# Interface edits in a minibinder against UPF0234 protein OP10G_0493

The target is the bacterial UPF0234 protein OP10G_0493.

Target sequence: MAVTEFSFDIVSRADKMEVKNAIGQAEKELANRYDLKGTKCEIVHDKDDVSLIADDEFRMQQLQDIVFSKLIKRGIDARSIEWGKIEPGAGISVKCKLNLKQGIEQDKAKALTKQIRDNKALKVQSQIQGEEVRVSSKSKDDLQKAMAFVKGLDLDFPVDFVNFR

Starting binder sequence: GVTIEDVRRMNSAQLFDVLARQYRRVEDNPNISRAELRRMRVVFREAFEVLQRRYEEARRGGDRSRERWYRMLLRLVIRILEIVARRLAQ

The two are predicted to dock like this:
């Protein structure tokens, strides 16, 4: 019985539960940091939104480092972490949003599909589907080669391979 | 384990995997021997030098995404080195 094509999806996602755990651990460290007592340093976790508040940019960098370290400890890929612009907060303070990148940005998806297409040894087709990239072929061996190729790329965003058909 | 030559050959994604794994190891394991800590210090000083060079190349080339990425890796390796240095001072 013939199978027309095999496929998988390339996705980029951060585990939301592990992020929540990391923020909890960062809050505990912040509470215990003697050198930060009396400062405006605060982690605000409103549902899924995480913001940092600090006295100034120097304190903000310290707070960012605490949060970053706990995210790494919980297995979050640093390529998913993006700090928002540091903006004026209430009173004499600054605020910064934690942006956890989900999905593959269109320009990065275009670059990724181009890299796959330009490798003529990979006999696969690739297509952008929303924030994902689908890779398909009549050959499972060619799909495995494509997956290995993508794993070896020096990407600035993390990838996982899902929806194997 | 990871050697100086390994660090020099790794792309940034591979190097991140090593750094993240070693960071978790250092954070979670208080019983790493002093000999192993010294070995880690040597290897990760080289990782710092490699990442510093790549950071400068990305910055000069105007590649803001890679510049930001390498800066994050530099912060991670510095954190590892600080922990190792603190434990070796005990």
């Amino acid at each position: 019985m013939a199978v027309t094509e095999f496929s998988f999806d390339i996705v980029s996602r951060a585990d939301k539960m592990e992020v929540k755990n990391a923020i909890g651990q960062a809050e505990k460290e912040l509470a215990n940091r003697y050198d930060l007592k009396g400062t405006k340093c605060e982690i605000v976790h409103d549902k899924d939104d995480v913001s940092l508040i600090a006295d100034d940019e120097f304190r903000m960098q310290q707070l960012q480092d605490i949060v970053f370290s706990k995210l790494i400890k919980r297995g979050i890929d640093a390529r998913s972490i993006e700090w928002g612009k540091i903006e004026p907060g209430a009173g004499i303070s600054v605020k910064c949003k934690l942006n956890l990148k989900q999905g593959i940005e269109q320009d990065k998806a275009k670059a990724l599909t181009k890299q796959i297409r330009d490798n003529k040894a990979l006999k696969v087709q690739s297509q952008i589907q929303g924030e994902e990239v689908r890779v398909s072929s009549k050959s499972k061996d060619d799909l495995q080669k494509a997956m290995a190729f993508v794993k070896g790329l020096d990407l600035d965003f993390p990838v996982d391979f899902v929806n194997f058909r | 384990g990871v050697t100086i030559e390994d660090v020099r050959r790794m792309n940034s994604a591979q190097l991140f995997d090593v750094l993240a794994r070693q960071y978790r190891r250092v954070e979670d394991n208080p019983n790493i021997s002093r000999a192993e800590l010294r070995r880690m210090r040597v290897v990760f000083r080289e990782a710092f030098e490699v990442l510093q060079r790549r950071y400068e190349e990305a910055r000069r080339g105007g590649d803001r995404s890679r510049e930001r990425w390498y800066r994050m890796l530099l912060r991670l390796v510095i954190r590892i080195l600080e922990i190792v240095a603190r434990r070796l001072a005990q």

All structures and binding effects described here come from computation rather than measurement.

## 1. E27→K/R68→M

If the binder is given E27→K/R68→M, it will likely bind the target worse. In the parent sequence, E27 lightly contacts target K73, and R68 lightly contacts target E82. The mutant cannot be placed reliably on the target, perhaps because both edits remove a complementary charge.

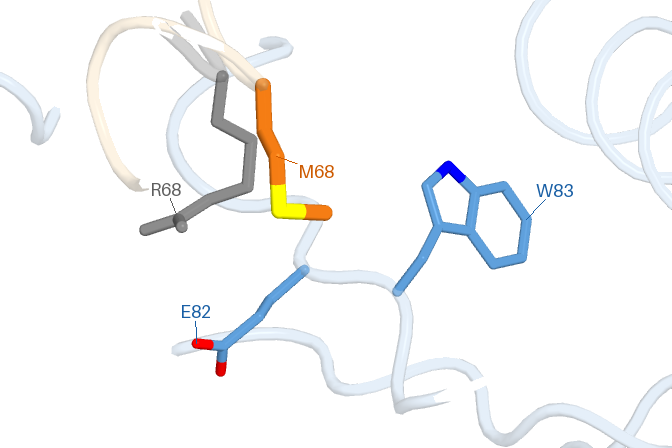
Binder edit R68→M, with the old side chain gray, the new one orange, and target E82 and W83 blue. Here and below, any dashes link polar atoms that lie close in one sampled model; a bond that most other predictions lack is treated as absent in the text.

## 2. D6→E/R79→K

With D6→E/R79→K, predicted affinity is roughly maintained. Binder position 6 makes no lasting contact either way. K79 replaces a marginal contact with target S69 by a salt bridge to target D65, but binder R75 loses its own bridge to that residue, and S65 loses its hydrogen bond to target D156. These changes may cancel, and the parent sequence stays.

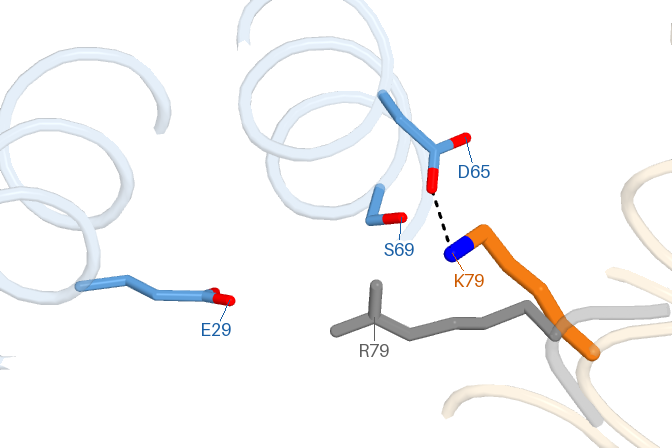
R79→K beside target E29, D65 and S69.

## 3. S65→K/L76→I

On this prediction, S65→K/L76→I would make binding weaker. Binder S65 originally hydrogen-bonds to target D156, while L76 grazes target F68 and I72. A long lysine may not reproduce the short serine's bond, but the mutant yields no dependable complex in which to separate the edits.

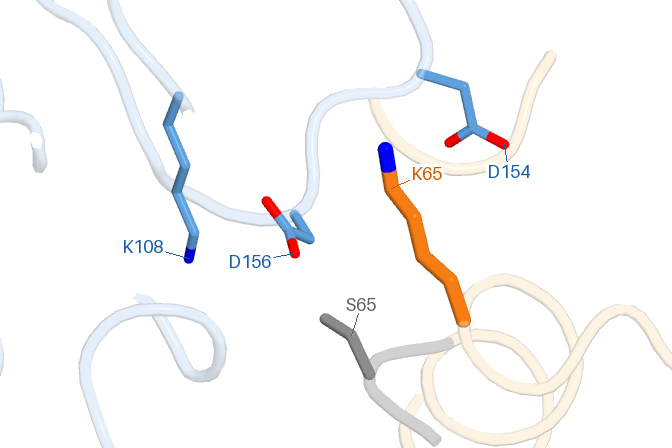
S65→K beside target K108, D154 and D156.

## 4. D28→E/R75→M/R79→G

Computationally, the binder carrying D28→E/R75→M/R79→G binds far less favorably than the parent sequence. The edits alter D28 and R75, which form salt bridges with target K73 and D65 respectively, and remove the side chain near target S69. The mutant's placement is uncertain; disturbed charge pairing and a helix loosened by glycine are possible causes.

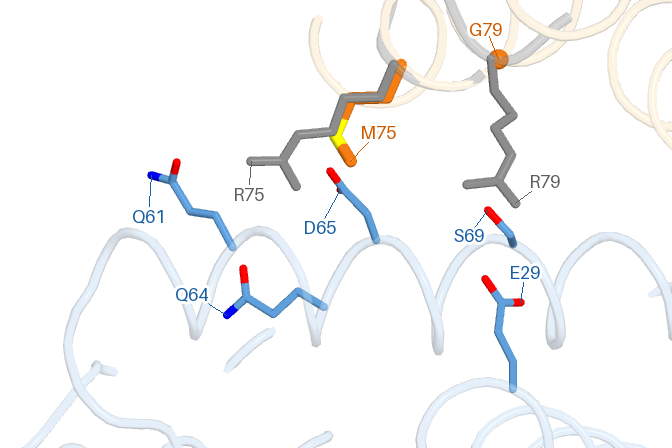
R75→M/R79→G laid onto the parent's pose, with target E29, D65 and S69.

## 5. S12→N/D28→A/R79→E

From what the model says, S12→N/D28→A/R79→E likely diminishes binding greatly. In the parent sequence, S12 hydrogen-bonds to target D154 through both backbone and side chain. Alanine cannot keep binder D28's bridge to target K73, and E79 may be repelled by target E29 and D65. No reliable complex emerges to confirm either effect.

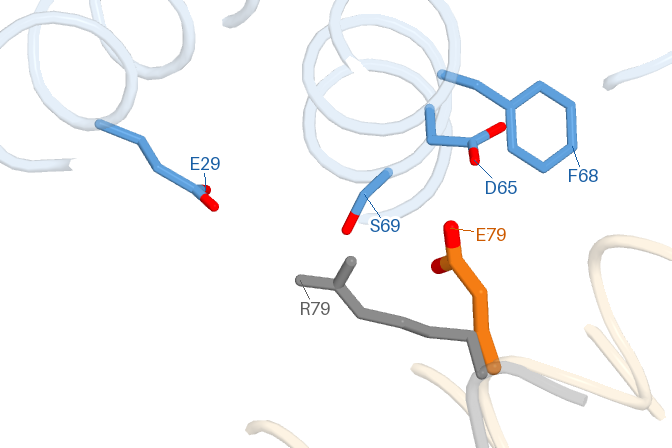
R79→E beside target E29, D65, F68 and S69.

## 6. A13→S/R24→D

Under A13→S/R24→D, predicted binding is essentially unaffected. Binder S13 keeps the backbone hydrogen bond to target D154 and adds a bond to target R79. D24 loses the arginine's bond to the backbone of target I72 and most of its contact with target K73, which now pairs with binder E27. The exchange appears even and is not carried forward.

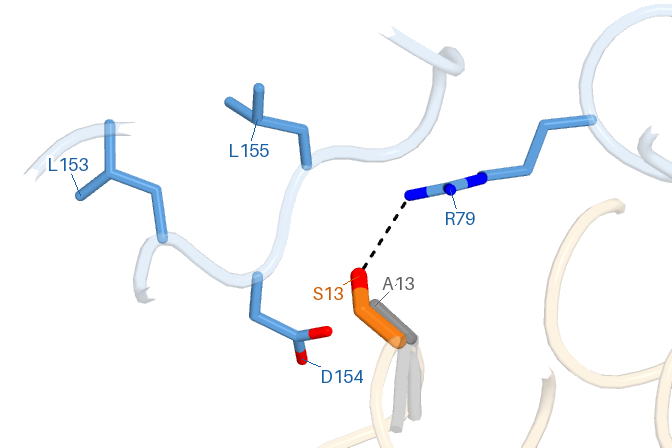
A13→S beside target R79 and D154.

## 7. R66→I/R75→Q

Given R66→I/R75→Q, the binder is expected to bind worse. Binder R66 holds target D154 through a salt bridge and a hydrogen bond to its backbone, while R75 pairs with target D65. Neither neutral replacement can form a salt bridge, which may be why the mutant finds no convincing position.

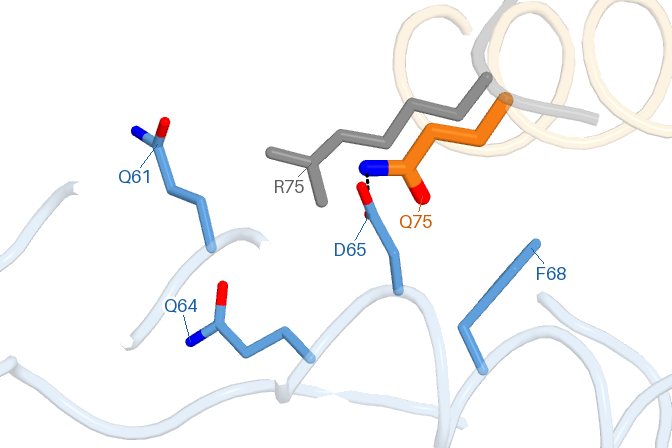
R75→Q beside target Q61, Q64, D65 and F68.

## 8. F16→N/M72→G

With F16→N/M72→G, predicted affinity improves greatly, and this mutant becomes the parent sequence. Binder F16 lies against target I72, D77 and A78, whereas N16 stays against D77 and hydrogen-bonds to the A78 backbone. G72 gives up the methionine's packing against target I81 and only skims target F68.

Elsewhere, binder R66 settles against target D156 and R68 against target E82. However, binder S12 and A13 lose hydrogen bonds to target D154, and D63 approaches the like-charged target D156. Smaller side chains may let the helices seat better, but neither edit can be credited alone.

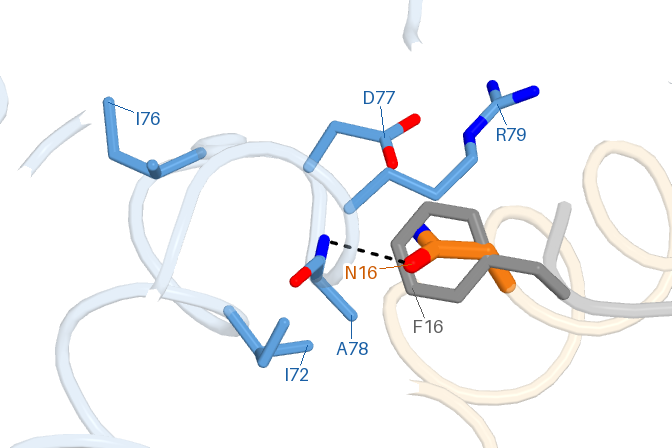
F16→N beside target I72, D77, A78 and R79.

## 9. L76→W/R79→W

On this prediction, L76→W/R79→W would make binding much weaker. In the new parent sequence, R79 forms a salt bridge with target E29 and a hydrogen bond with target S69. W79 instead lies across target S69, I72 and K73, while W76 retains contact with target I72. The binder shifts, plausibly to accommodate the rings. Despite new contacts elsewhere, its Y23 leaves target S69, and its R24 and D28 lose their packing and salt bridge with target K73.

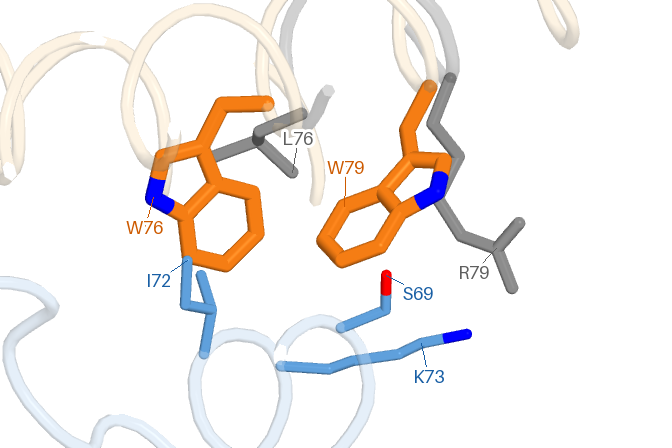
L76→W/R79→W with target S69, I72 and K73, the old binder laid onto the new pose.

## 10. A20→F/W69→Y/R79→Y

Computationally, the binder carrying A20→F/W69→Y/R79→Y compares unfavorably with the parent sequence. F20 reaches target G75. Y69 gains hydrogen bonds to target R79 and the F157 backbone but loses the tryptophan's packing against target A78 and L155. Y79 trades its polar bonds for packing against target F68 and S69. Lost salt bridges to target E29, D65 and K73 may outweigh the gains.

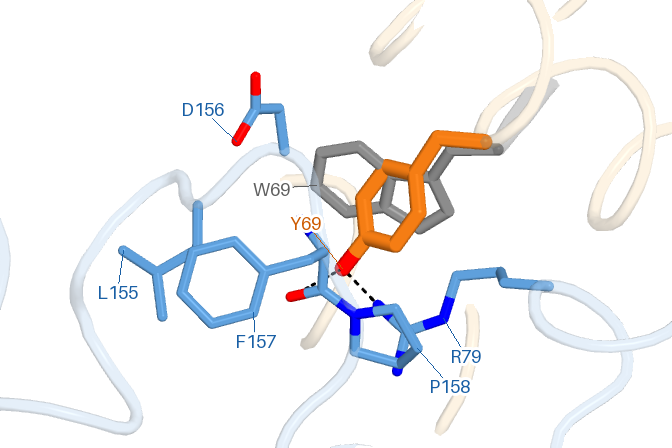
W69→Y with target R79, L155, D156 and F157, the old binder laid onto the new pose.

## 11. S12→K/A13→E/R75→K

The model suggests that S12→K/A13→E/R75→K sharply diminishes binding. Binder S12 and A13 sit at target D154, where a new glutamate could be repelled, and lysine may not reproduce binder R75's bridge to target D65. Both readings are tentative because the mutant's placement is unresolved.

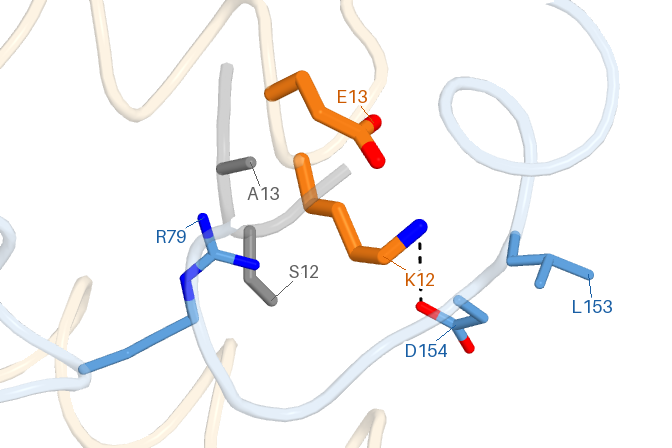
S12→K/A13→E beside target R79, L153 and D154.

## 12. A13→Y/R24→Q/R68→K

Under A13→Y/R24→Q/R68→K, predicted binding suffers badly. The parent sequence uses R24 to hold target K73 and R68 to form a salt bridge with target E82. Both are shortened, while tyrosine may crowd the space that binder A13 occupies near target R79 and D154. No trustworthy complex shows which matters most.

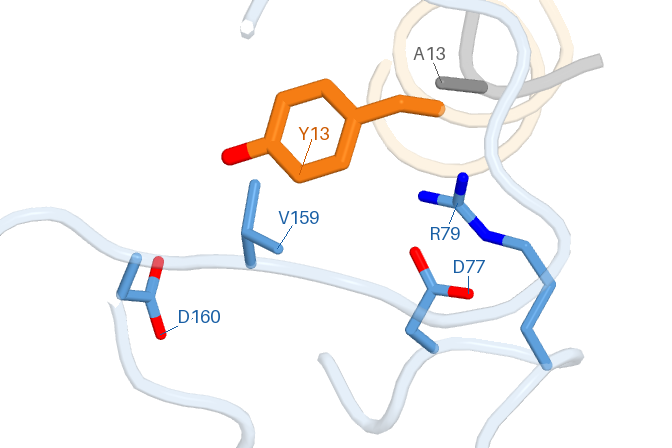
A13→Y beside target D77, R79, V159 and D160.

## 13. R75→L/L76→I

Given R75→L/L76→I, the binder is predicted to bind far better, and both edits enter the parent sequence. L75 exchanges a salt bridge with target D65 for packing against target D65 and F68. I76 extends the leucine's contact with target I72 to target F68 and S69, and binder A13 regains its backbone bond to target D154.

The pair appears to fit the nonpolar surface around target F68 and I72. Context probably matters, since I76 in mutant 3 and the nonpolar M75 in mutant 4 fare poorly alongside other edits.

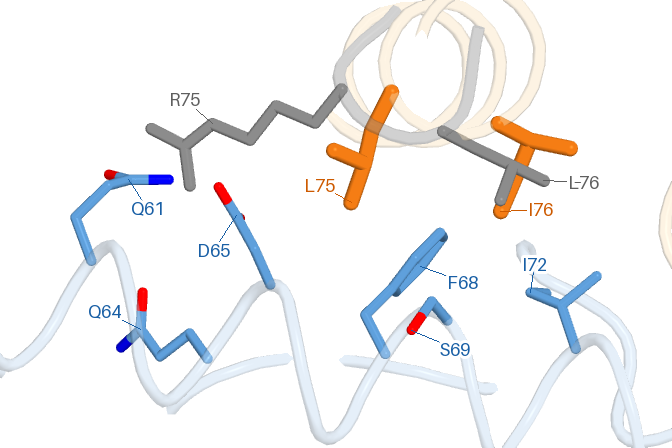
R75→L/L76→I beside target D65, F68, S69 and I72.

## 14. N11→F/E27→K

With N11→F/E27→K, predicted affinity worsens greatly, and no bound arrangement is well supported. Phenylalanine lacks the amide with which binder N11 can bond to the backbone of target G152. Binder E27 now forms salt bridges with target K70 and K73, so lysine there probably brings repulsion, consistent with mutant 1.

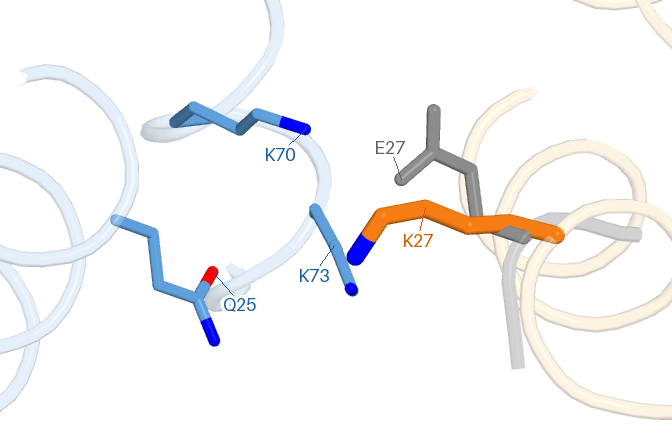
E27→K laid onto the parent's pose, with target Q25, K70 and K73.

## 15. N11→Y/R24→T/R68→N

On this prediction, N11→Y/R24→T/R68→N would make binding much weaker. Y11 loses the hydrogen bond to the backbone of target G152, T24 rests against target K73 without bonding to its backbone, and N68 leaves target E82. Binder S12 and A13 also release target D154, and N16 loses a bond to target D77. This broad loss of polar contacts plausibly explains the decline.

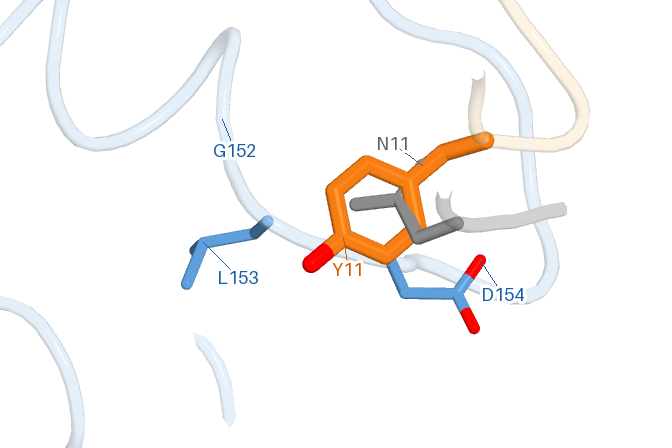
N11→Y beside target G152, L153 and D154.

## 16. L75→K/I76→M

Computationally, the binder carrying L75→K/I76→M binds far less favorably than the parent sequence. K75 hardly reaches target D65 despite its opposite charge, and M76 keeps only target I72. Neither covers target F68, which supports the inference that packing there matters. Binder A13 also loses its bond to target D154, and E27 its bridge to target K70.

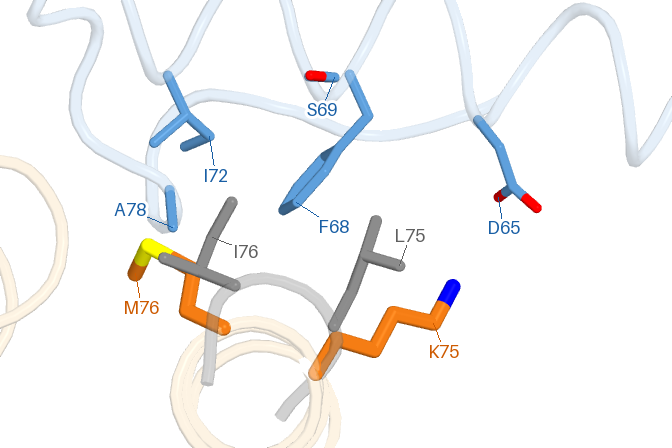
L75→K/I76→M beside target D65, F68, S69 and I72.

## 17. Y70→H/R71→Q/R79→L

From what the model says, Y70→H/R71→Q/R79→L likely enhances binding, and the mutant becomes the parent sequence. H70 loses a faint contact with target D154, and binder position 71 remains unengaged. L79 stays against target S69, giving up a hydrogen bond there and the bridge to target E29, but also removing a positive charge near target R33. Relief of that repulsion may help, although the contacts do not clearly explain the gain.

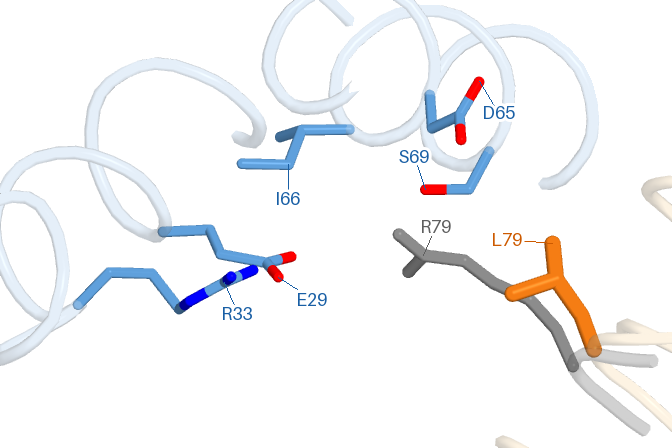
R79→L beside target E29, R33, D65 and S69.

## 18. D17→E/L73→Q

Under D17→E/L73→Q, predicted binding suffers severely. Binder D17 sits near the like-charged target D77, and L73 grazes target A78; neither replacement holds a contact. The binder shifts, losing Y23's packing against target S69 and the contacts of R24 and E27 with target K73. Glutamine might disturb the binder's own core, but the edited residues' target contacts offer little explanation.

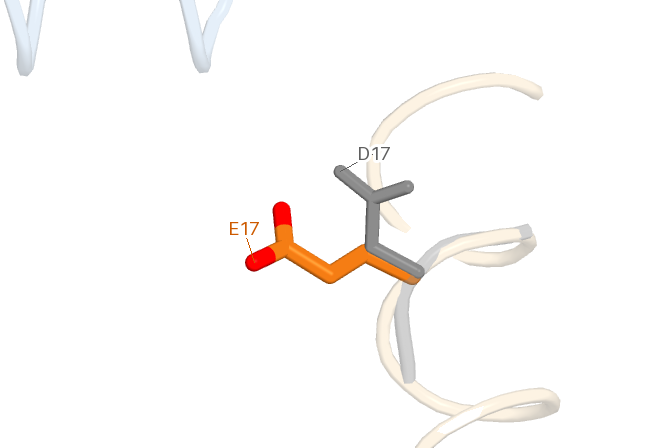
D17→E, the old binder laid onto the new pose, with no target residue near enough to draw.

## Final design and target preferences

The best design is mutant 17, which accumulates F16→N/Y70→H/R71→Q/M72→G/R75→L/L76→I/R79→L. It is predicted to bind far better than the start, with a confidently modelled interface.

Final sequence: GVTIEDVRRMNSAQLNDVLARQYRRVEDNPNISRAELRRMRVVFREAFEVLQRRYEEARRGGDRSRERWHQGLLLIVILILEIVARRLAQ

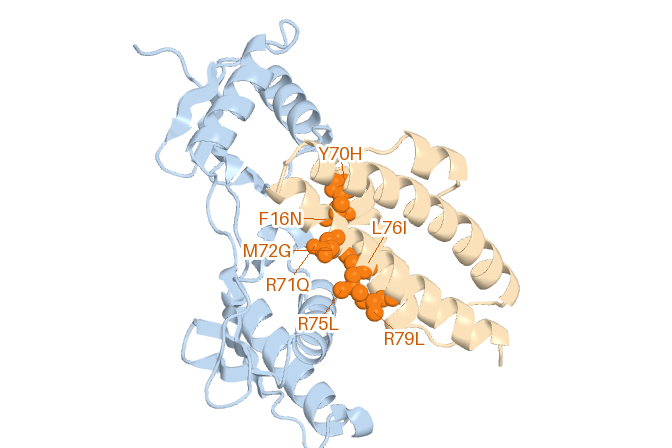
The final complex, with the target pale blue, the binder pale orange and side chains that differ from the start as orange spheres.

The predictions favor aliphatic side chains at binder positions 75, 76 and 79, where leucine, isoleucine and leucine cover the target helix bearing D65, F68, S69 and I72. Alongside them, binder Y23 rests on target S69, R24 bonds to the backbone of target I72, and the acidic E27 and D28 pair with target K73.

At the target loop from G152 to D156, they favor hydrogen bonds from binder N11, S65 and the backbones of the small S12 and A13, supported by R66's salt bridge and W69's aromatic packing. They also favor a positive R68 opposite target E82, and a small polar N16 near target D77 combined with glycine at binder position 72.

Because every mutant combines edits, individual preferences remain inferences. The predictions disfavor designs with aromatic rings at binder positions 11, 13, 76 or 79, lysine at 27, 65 or 75, glutamine at 73, or replacements for the arginines at 66 and 68.